Engineer: The target is YigI, a medium/long-chain acyl-CoA thioesterase, and the stretch in hand may be only one domain of it. Target sequence: METRIRQSFAKQSMMQTFGADLTRVTEGEVQITAPVLPGSRQQHGVAHAALTFALGDTAAGYAALTRMPNDHEVMTAEIKINLLAPGAGDYLRATGRVIKPGRRLIVVTAEVHAVTDEEEKLIAILQGTMVPVAL
The binder is a nanobody, numbered straight along its chain rather than by an antibody scheme. Starting design: EVQLVESGGGLVQPGGSLRLSCAASDYSVSRSFNGWYRQAPGKGREFVAAISGQDYLHYADSVKGRFTISRDNSKNTVYLQMNSLRAEDTAVYYCAAIASYENSRMYWGQGTQVTVSS

Modelled complex:
Amino acid sequence: METRIRQSFAKQSMMQTFGADLTRVTEGEVQITAPVLPGSRQQHGVAHAALTFALGDTAAGYAALTRMPNDHEVMTAEIKINLLAPGAGDYLRATGRVIKPGRRLIVVTAEVHAVTDEEEKLIAILQGTMVPVAL
Amino acid sequence: EVQLVESGGGLVQPGGSLRLSCAASDYSVSRSFNGWYRQAPGKGREFVAAISGQDYLHYADSVKGRFTISRDNSKNTVYLQMNSLRAEDTAVYYCAAIASYENSRMYWGQGTQVTVSS
């Protein structure tokens, strides 16, 4: 399970562009981190919302994939993000979780935090639906 | 516990070179984010270079072509080769890592001083 997810993550060139890494893979929960690099910042120097969304969506999708058969991939059917605060920090941490592991639809959430040394701040929440797709 | 120890800083003339080392303990540098940041007096800490857990390299525009980050997994060490040094590179250089086996905390070294002056 973890090997499959790490191999899939390695093929995502967008995660390479963001400098993102998988930091935890467990059943129904996946964590991804990315530094706030110059190329992923918005015009005022904090993380672009695109970085925040990419991390949250990917973490939630892989969380759902941990609950799917090995002969299926995951697709996002819908996912909503609420941006709660600026992405000010040295890095972002996204944690995706399965809420409902249905056979046809998997309901997921994610939280994204911006982290500086001693402090972390919740900057976004996501909720969505993931769909298993047969290979 | 995770520890990162920088070494290799010093005083160097403009145009010179230095190689910084970051030795890790209780933490494997392989398959994890490792980066270098710097902080000049009176300024904020800024990103310099990083190597991702997938070995992709990232550089600040100000150091591209002059600095090279690398990782030696057998020595559990990350390096920053700094060439063509300029006065504006003067700063304390910190190595950093995001540990993948914990709650993804970023760990920092104590820093090593680099001074570029004639």
How does it sit?

Analyst: Nothing here is measured in a lab: the structures are computed, and each effect is called from how a structure prediction model rates the interface. In the starting model, all three CDRs and part of the framework touch the target. From CDR1, F33 packs on target P35 and its backbone H-bonds to D21. In CDR2, the backbone of G53 also bonds to D21, Q54 packs on A10, Y56 packs on and H-bonds to Q16, and H58 packs on L37. In CDR3, I98 packs on T33 and Y91, S100 on T23, and M106 on D90 and Y91, while N103 H-bonds to R24 and S104 to Q31. The framework adds a salt bridge from R45 to D90 and D117, F47 against L37 and P38, and W108 against D90.

Engineer: The first round is H58N/S104L, one mutation in CDR2 and one in CDR3. What happens to a histidine cut down to an amide and a serine swapped for a larger, greasy leucine?

Analyst: The pair is expected to reduce affinity sharply, so the starting design remains the running best. H58 packs on target L37; S104 packs on T23 and R93 and H-bonds to Q31, with a backbone H-bond to Y91. The model settles on no clear placement for the variant, so its new contacts can't be read. Leucine's bulk may be a problem at 104, but the pair doesn't show which mutation does the harm.

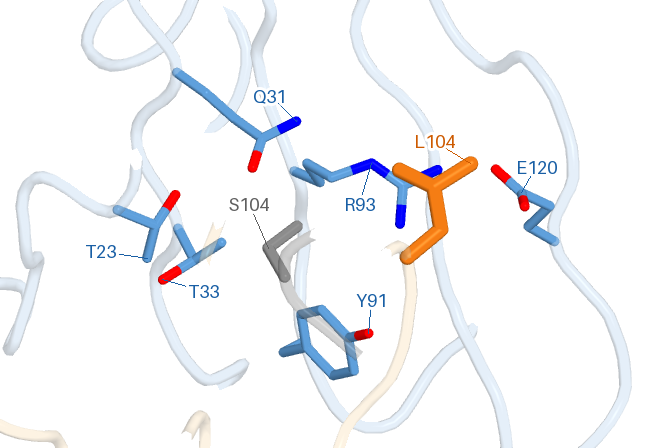
S104L laid onto the earlier design's pose, with the old side chain in gray, the new one in orange and target residues T23, Q31, T33, Y91, R93 and E120 in blue. Each close-up shows one of several predicted models, with close polar atoms joined by dashes; the text follows the consensus of the predictions, so the two can differ.

Engineer: Next is G53R/R105Y, which adds a positive charge in CDR2 and removes one from CDR3. Does the interface tolerate the trade?

Analyst: It ranks lower than the running best, which stays put. G53 offers only a backbone H-bond to target D21. R53 replaces that with a salt bridge to the same D21, but also sits near the target's R6, another positive charge. Y105 packs on E118, where R105 had only grazed Y91, and F33 loses its backbone bond to D21. Repulsion from R6 may offset the new salt bridge, though the two mutations aren't separated.

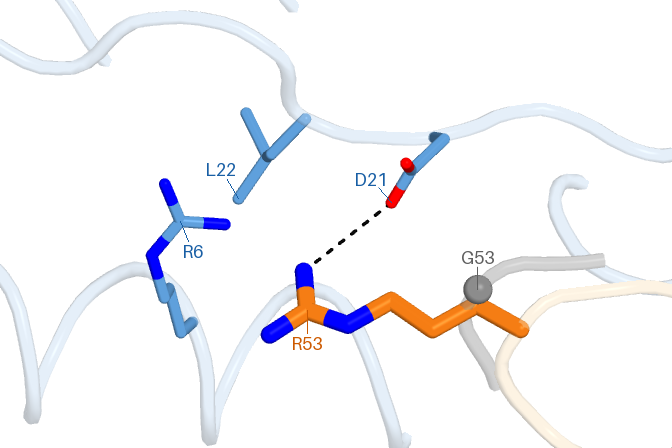
G53R with target residues R6, D21 and L22.

Engineer: S52M/R105N comes next. Position 52 is a small serine in CDR2; how does a long, greasy methionine do there, with asparagine at 105?

Analyst: Much worse: the pair is predicted to weaken binding by a wide margin and isn't kept. S52 lies lightly against target G19 and D21, and R105 just brushes Y91. With both changed, the predicted pose is too uncertain to give contacts. Methionine's size may be poorly suited to 52, but the asparagine at 105 could share the blame.

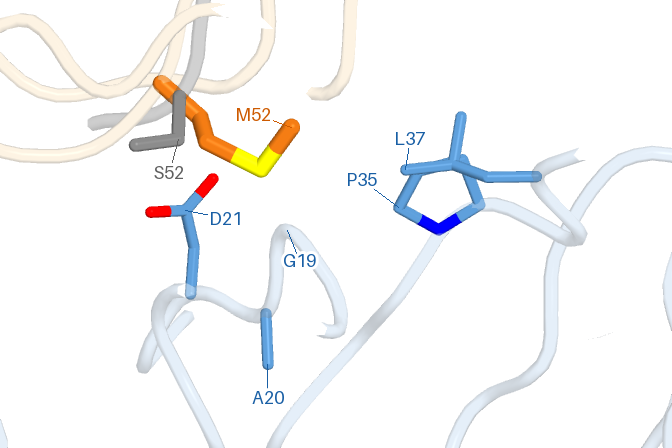
S52M laid onto the earlier design's pose, with target residues G19, A20, D21, P35 and L37.

Engineer: Now S52Y on its own. Tyrosine is large, but it can both stack and H-bond. Does that suit position 52?

Analyst: In silico it underperforms the running best badly, and the start carries on unchanged. Here the result belongs to one mutation. The serine's light contact with target G19 and D21 gives way to a tyrosine the model can't place with confidence. The likely reason is size: the ring seems too big for this spot.

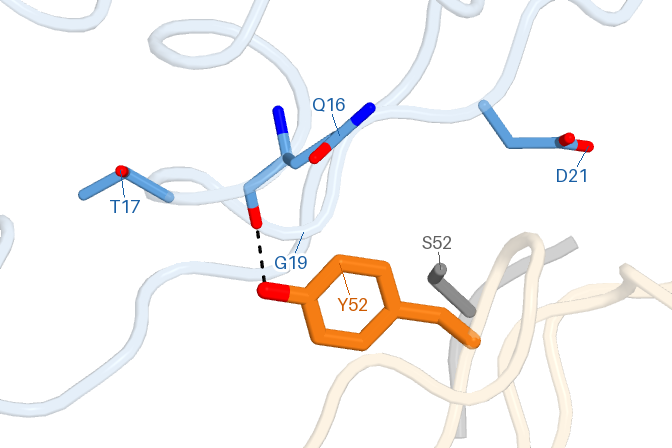
S52Y with target residues Q16, T17, G19 and D21.

Engineer: F33Y/S100K adds a hydroxyl to the CDR1 aromatic and a positive charge to CDR3. Which way does that go?

Analyst: Neither way; predicted binding is about the same, and the running best is kept. Y33 still packs on target P35, as F33 does, but the backbone H-bond to D21 is gone. K100 keeps S100's packing on T23 while bringing its charge near R6. Keeping the aromatic on the proline may be what holds the level, though small opposing effects could also cancel.

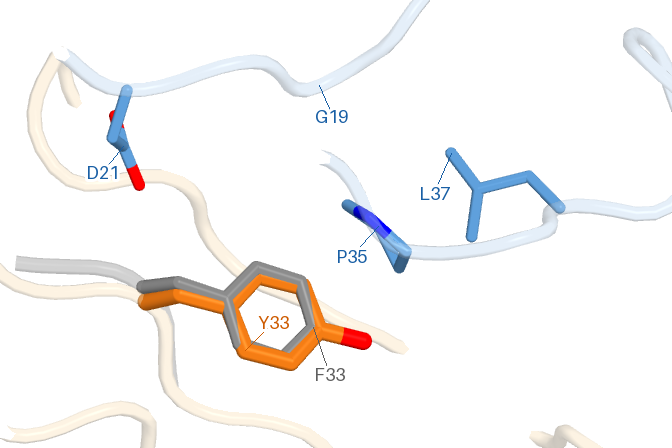
F33Y with target residues G19, D21, P35 and L37.

Engineer: N103I/S104A takes polar groups off two neighbouring CDR3 positions. Can the loop spare them?

Analyst: This double mutation is predicted to strengthen binding and becomes the running best. N103's H-bond to target R24 is lost, and I103 packs on R93 instead. S104 gives up its H-bond to Q31 and its packing on R93, yet A104 still packs on T23, and its backbone now H-bonds to Q31, Y91 and R93. S100 also gains an H-bond to the backbone of T23. Alanine's small size may let the loop lie closer, but the credit belongs to the pair.

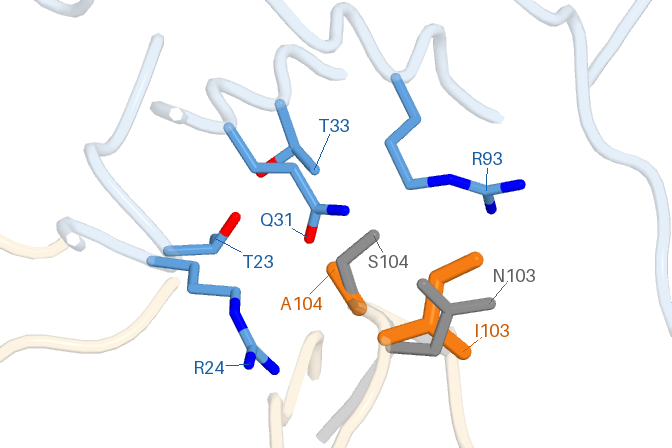
S104A and N103I with target residues T23, R24, Q31, T33 and R93.

Engineer: With I103 and A104 in place, I98L/E102D makes two conservative swaps in the same loop. Do they matter?

Analyst: They do: the variant is expected to reduce affinity, and the running best holds. I98 packs on target T33 and Y91, whereas L98 reaches only Y91. D102 keeps E102's backbone H-bond to R24. Elsewhere, R45 loses its salt bridge with D117, S100 its H-bond to T23, and A104 its packing on T23. Leucine's different shape may fit less well, but the pairing leaves that open.

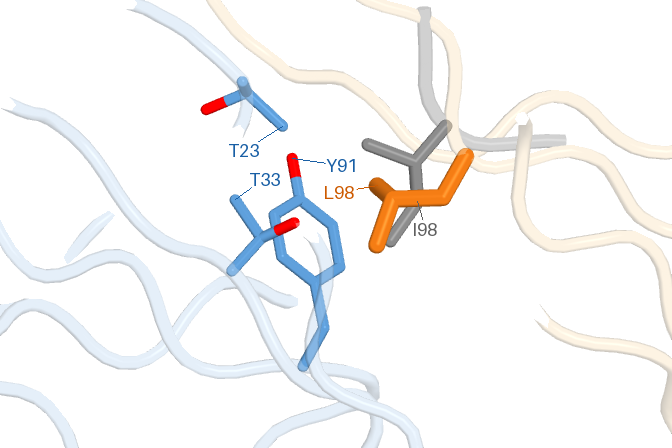
I98L with target residues T23, T33 and Y91.

Engineer: I98S goes further at that position, putting a small polar side chain where the isoleucine was. What does the model make of it?

Analyst: It ranks far lower, and it is the only mutation in the round. I98 fills the space against target T33 and Y91; with S98 the model no longer commits to a placement. Serine is probably too small and too polar to replace that greasy contact.

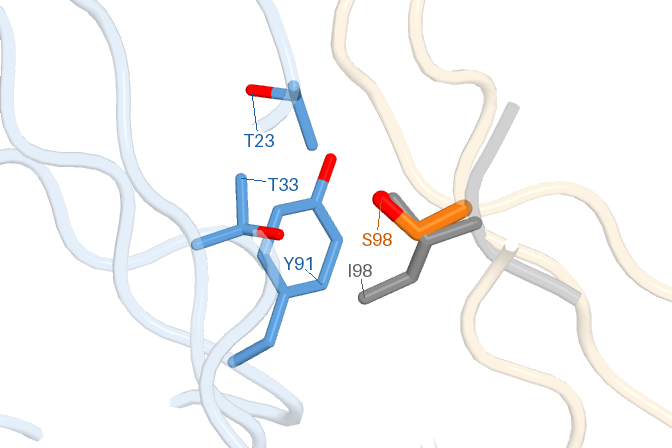
I98S with target residues T23, T33 and Y91.

Engineer: Then I98M, which keeps the position greasy but makes the side chain longer and more flexible?

Analyst: It is predicted to bind worse, though without the collapse seen for serine, and I98 stays. M98 still packs on both T33 and Y91 of the target, and Q54 gains packing on Q16, while M106 loses its packing on D90. These contacts don't fully explain the drop. Being hydrophobic is evidently not enough here; shape may count too.

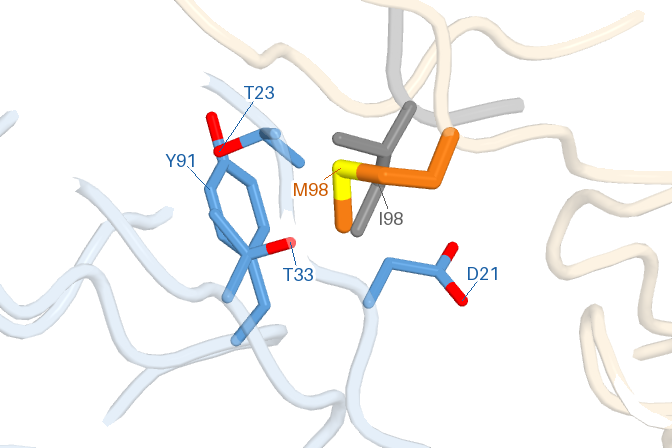
I98M with target residues D21, T23, T33 and Y91.

Engineer: S52K/Y101L returns to position 52, this time with a long, charged side chain, plus a leucine in CDR3. Is a lysine near D21 useful?

Analyst: Not in this pairing, which is expected to cut affinity heavily and is dropped. K52 does gain contacts, packing on target G19 and D21 and H-bonding to the backbone of A20. Position 101 has no steady target contact before or after. But the whole pose shifts: F33 and G53 both lose their backbone H-bonds to D21, and H58 leaves G19, even as F33 and Y56 pick up packing on L37. Lysine's length may force the shift, but Y101L can't be ruled out.

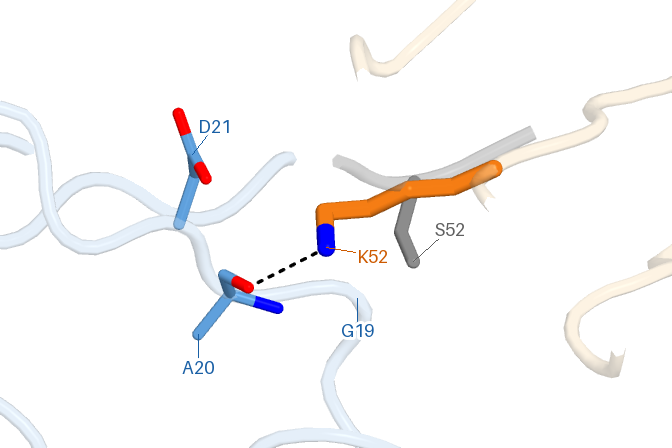
S52K with target residues G19, A20 and D21.

Engineer: S52N is a single mutation to a compact, polar side chain. How does it compare with the running best?

Analyst: It outperforms it in silico, and N52 is carried forward. The serine barely met target G19 and D21; N52 packs on D21 and H-bonds to the backbone of A20. Nearby, H58 trades its packing on G19 for an H-bond to the backbone of T17. Asparagine seems to pair H-bonding ability with a size this spot accepts.

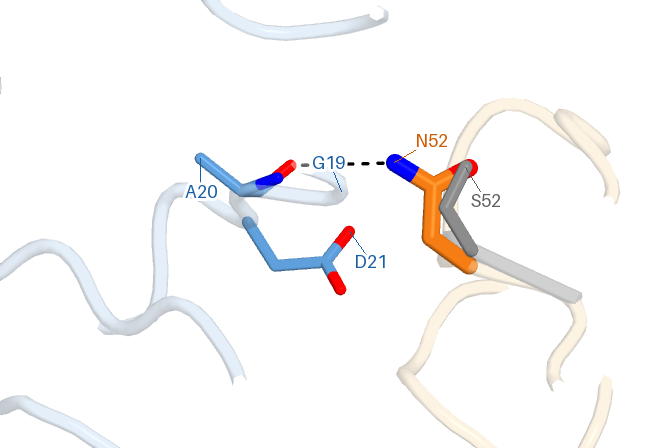
S52N with target residues G19, A20 and D21.

Engineer: On top of N52, Y56Q/M106L swaps a CDR2 aromatic for an amide and a CDR3 methionine for leucine. Does the design hold?

Analyst: No, predicted binding weakens greatly, and the running best is untouched. Y56 packs on and H-bonds to target Q16; M106 packs on D90 and Y91 and adds a backbone H-bond to Y91. The model finds no dependable placement for either new side chain. Nothing in the contacts says which change is responsible.

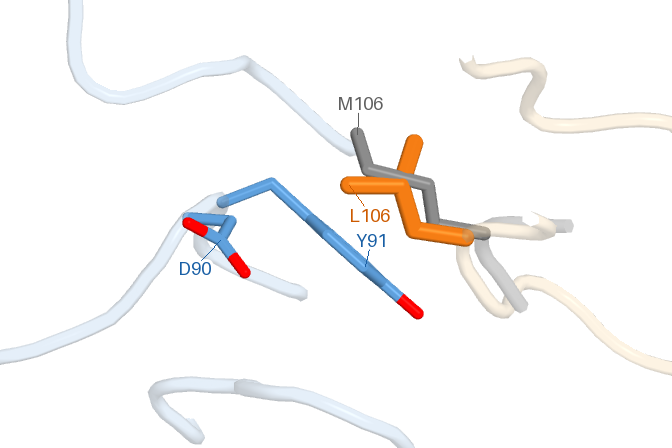
M106L with target residues D90 and Y91.

Engineer: I103W enlarges the isoleucine that now packs on R93. Does a big aromatic do better against that arginine?

Analyst: It ranks far below the running best, so I103 remains. Oddly, W103 packs on target R93 just as I103 does, so the listed contacts don't account for the loss. Tryptophan's bulk may be awkward for the loop, but that is only an inference.

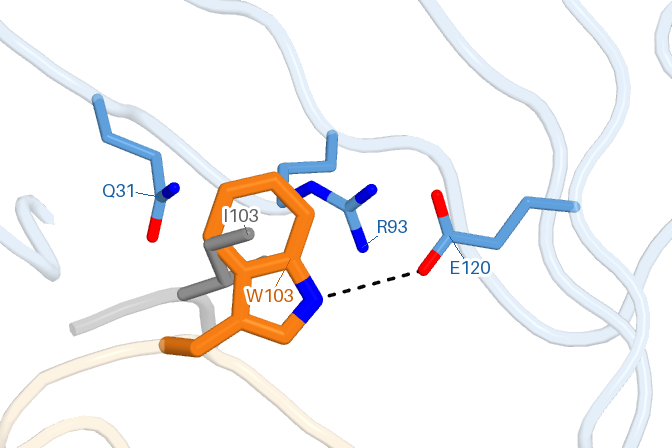
I103W with target residues Q31, R93 and E120.

Engineer: N52I keeps position 52 at a moderate size but strips out its polarity. Is the polarity needed?

Analyst: It appears so, since this single mutation is predicted to weaken binding severely. N52's H-bond to the backbone of target A20 and its packing on D21 both vanish, leaving I52 on G19. G53 also loses its backbone H-bond to D21, and Q54 its packing on A10. A greasy side chain can't replace the lost H-bond, which probably explains part of the fall.

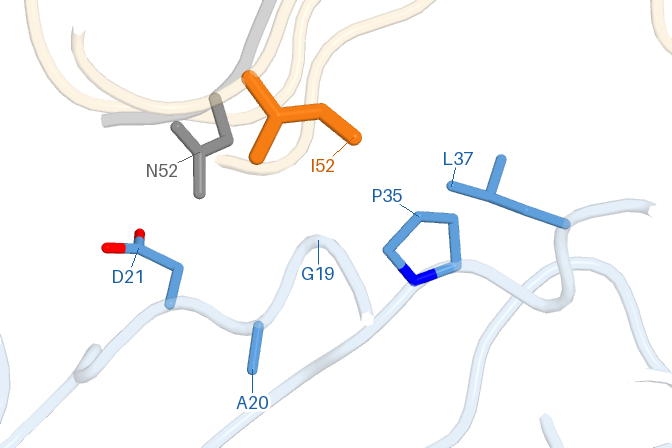
N52I with target residues G19, A20, D21, P35 and L37.

Engineer: F33H/H58S puts a histidine in CDR1 and removes one from CDR2. What is the verdict?

Analyst: The pair is expected to bind less well than the running best, and neither change is kept. H33 still packs on target P35 and gains a backbone H-bond to D21. S58 keeps some packing on L37 but loses H58's H-bonds to the backbones of Q16 and T17. Y56 drops its H-bond to Q16 while gaining packing on T17. Serine's shorter reach at 58 may be the cost, though the two mutations aren't tested apart.

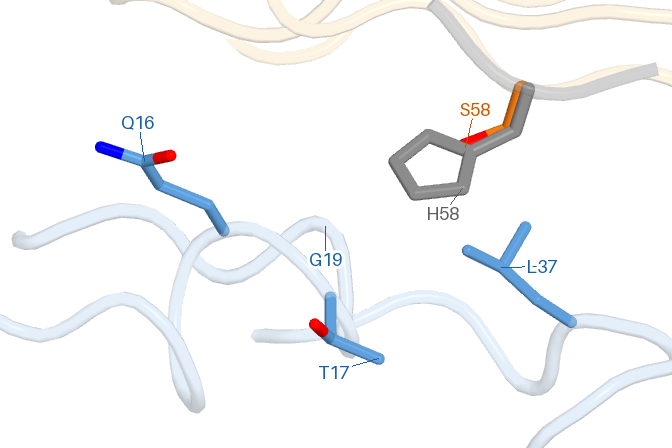
H58S with target residues Q16, T17, G19 and L37.

Engineer: Y56V/E102D replaces the CDR2 tyrosine with a small greasy residue and shortens an acid in CDR3. Better or worse?

Analyst: Better: it ranks higher, and both mutations join the running best. V56 still packs on target Q16 but without Y56's H-bond, which therefore looks dispensable. D102 keeps the same faint contact with R24 and Q31 that E102 had. The contacts don't reveal where the gain comes from, and the two changes share it.

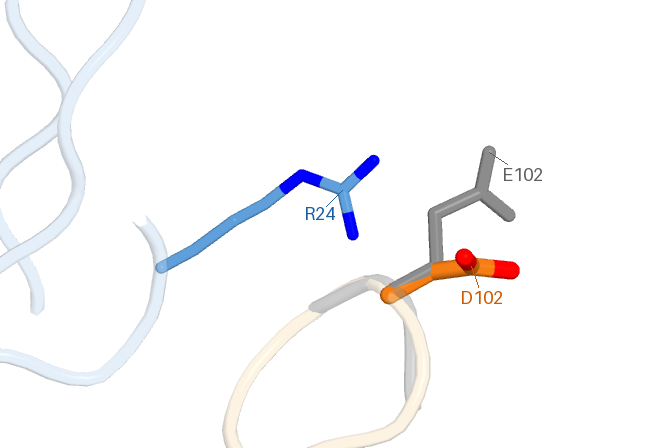
E102D with target residue R24.

Engineer: F33W/Y101G pairs a larger aromatic in CDR1 with a glycine in CDR3. Does the exchange pay?

Analyst: Predicted affinity is essentially level, so the running best stays. W33 packs on target P35, as F33 does. G101 gains a backbone H-bond to Q31 where Y101 had no steady contact, and S100 packs on T23, but R105 loses its salt bridge with E120. Those gains and losses may roughly balance.

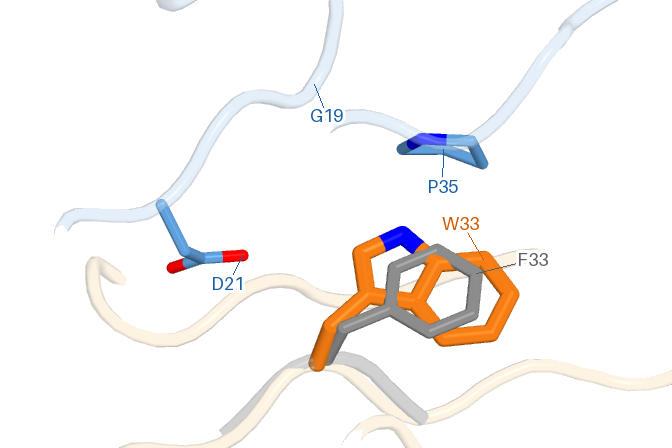
F33W, from the round that also carries Y101G, with target residues G19, D21 and P35.

Engineer: And F33W alone, with Y101 left in place?

Analyst: Alone, it is predicted to bind far worse, and F33 stays. The clean packing on target P35 is replaced by a tryptophan the model can't position reliably. The extra bulk is the likely problem. Since the pair with Y101G holds level, the glycine seems to offset that cost, perhaps by giving the loop more freedom.

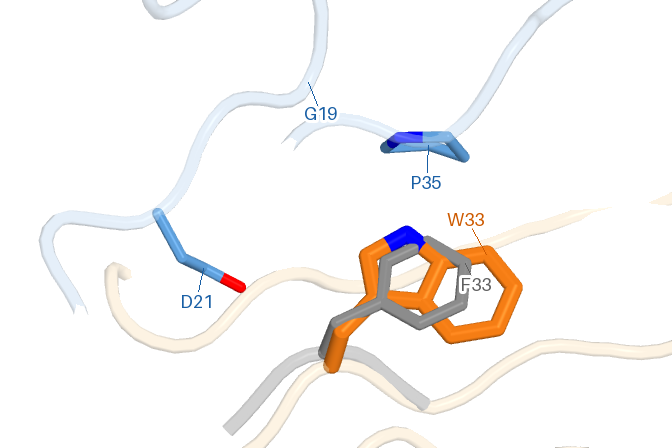
F33W as a single mutation, with target residues G19, D21 and P35.

Engineer: Which design is best overall, then?

Analyst: The one carrying S52N, Y56V, E102D, N103I and S104A. It is predicted to bind far better than the start, with a confidently modelled interface, though whether it truly binds is unknown. Final design: EVQLVESGGGLVQPGGSLRLSCAASDYSVSRSFNGWYRQAPGKGREFVAAINGQDVLHYADSVKGRFTISRDNSKNTVYLQMNSLRAEDTAVYYCAAIASYDIARMYWGQGTQVTVSS

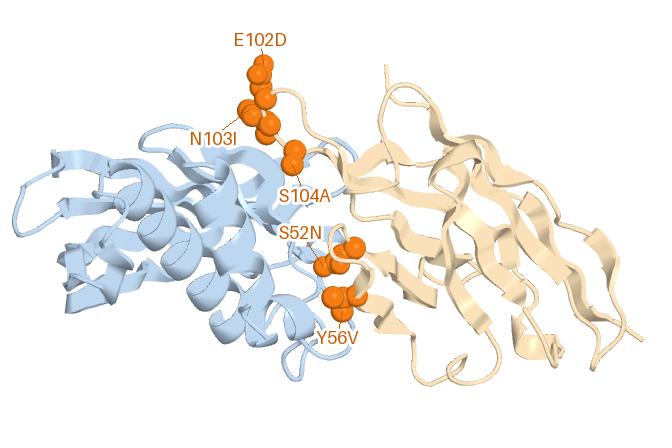
The whole final complex, with the target in pale blue, the binder in pale orange and the side chains that differ from the start as orange spheres.

Engineer: What does this target want from a binder?

Analyst: The predictions favor a compact, polar residue at 52, near target G19, A20 and D21. Asparagine does best; tyrosine and isoleucine fail alone, and methionine and lysine fail in pairs. At 98, facing T33 and Y91, they favor isoleucine: serine and methionine both lose alone, and leucine loses in a pair. Position 33 wants an aromatic of phenylalanine's size against P35, with tryptophan a poor choice unless something compensates.

Around T23, Q31 and R93, isoleucine at 103 with alanine at 104 is favored as a pair, and tryptophan at 103 is best avoided. Valine at 56 looks good beside Q16, though it arrives with E102D. More tentatively, keep glycine at 53, histidine at 58 and methionine at 106, since their replacements lose only in pairs. R45 facing D90 and D117, F47 on L37 and P38, and W108 on D90 are never varied, so their value is inferred from the model alone. Above all, a new contact is no guarantee: K52 and R53 both gain contacts with D21, yet their variants rank lower.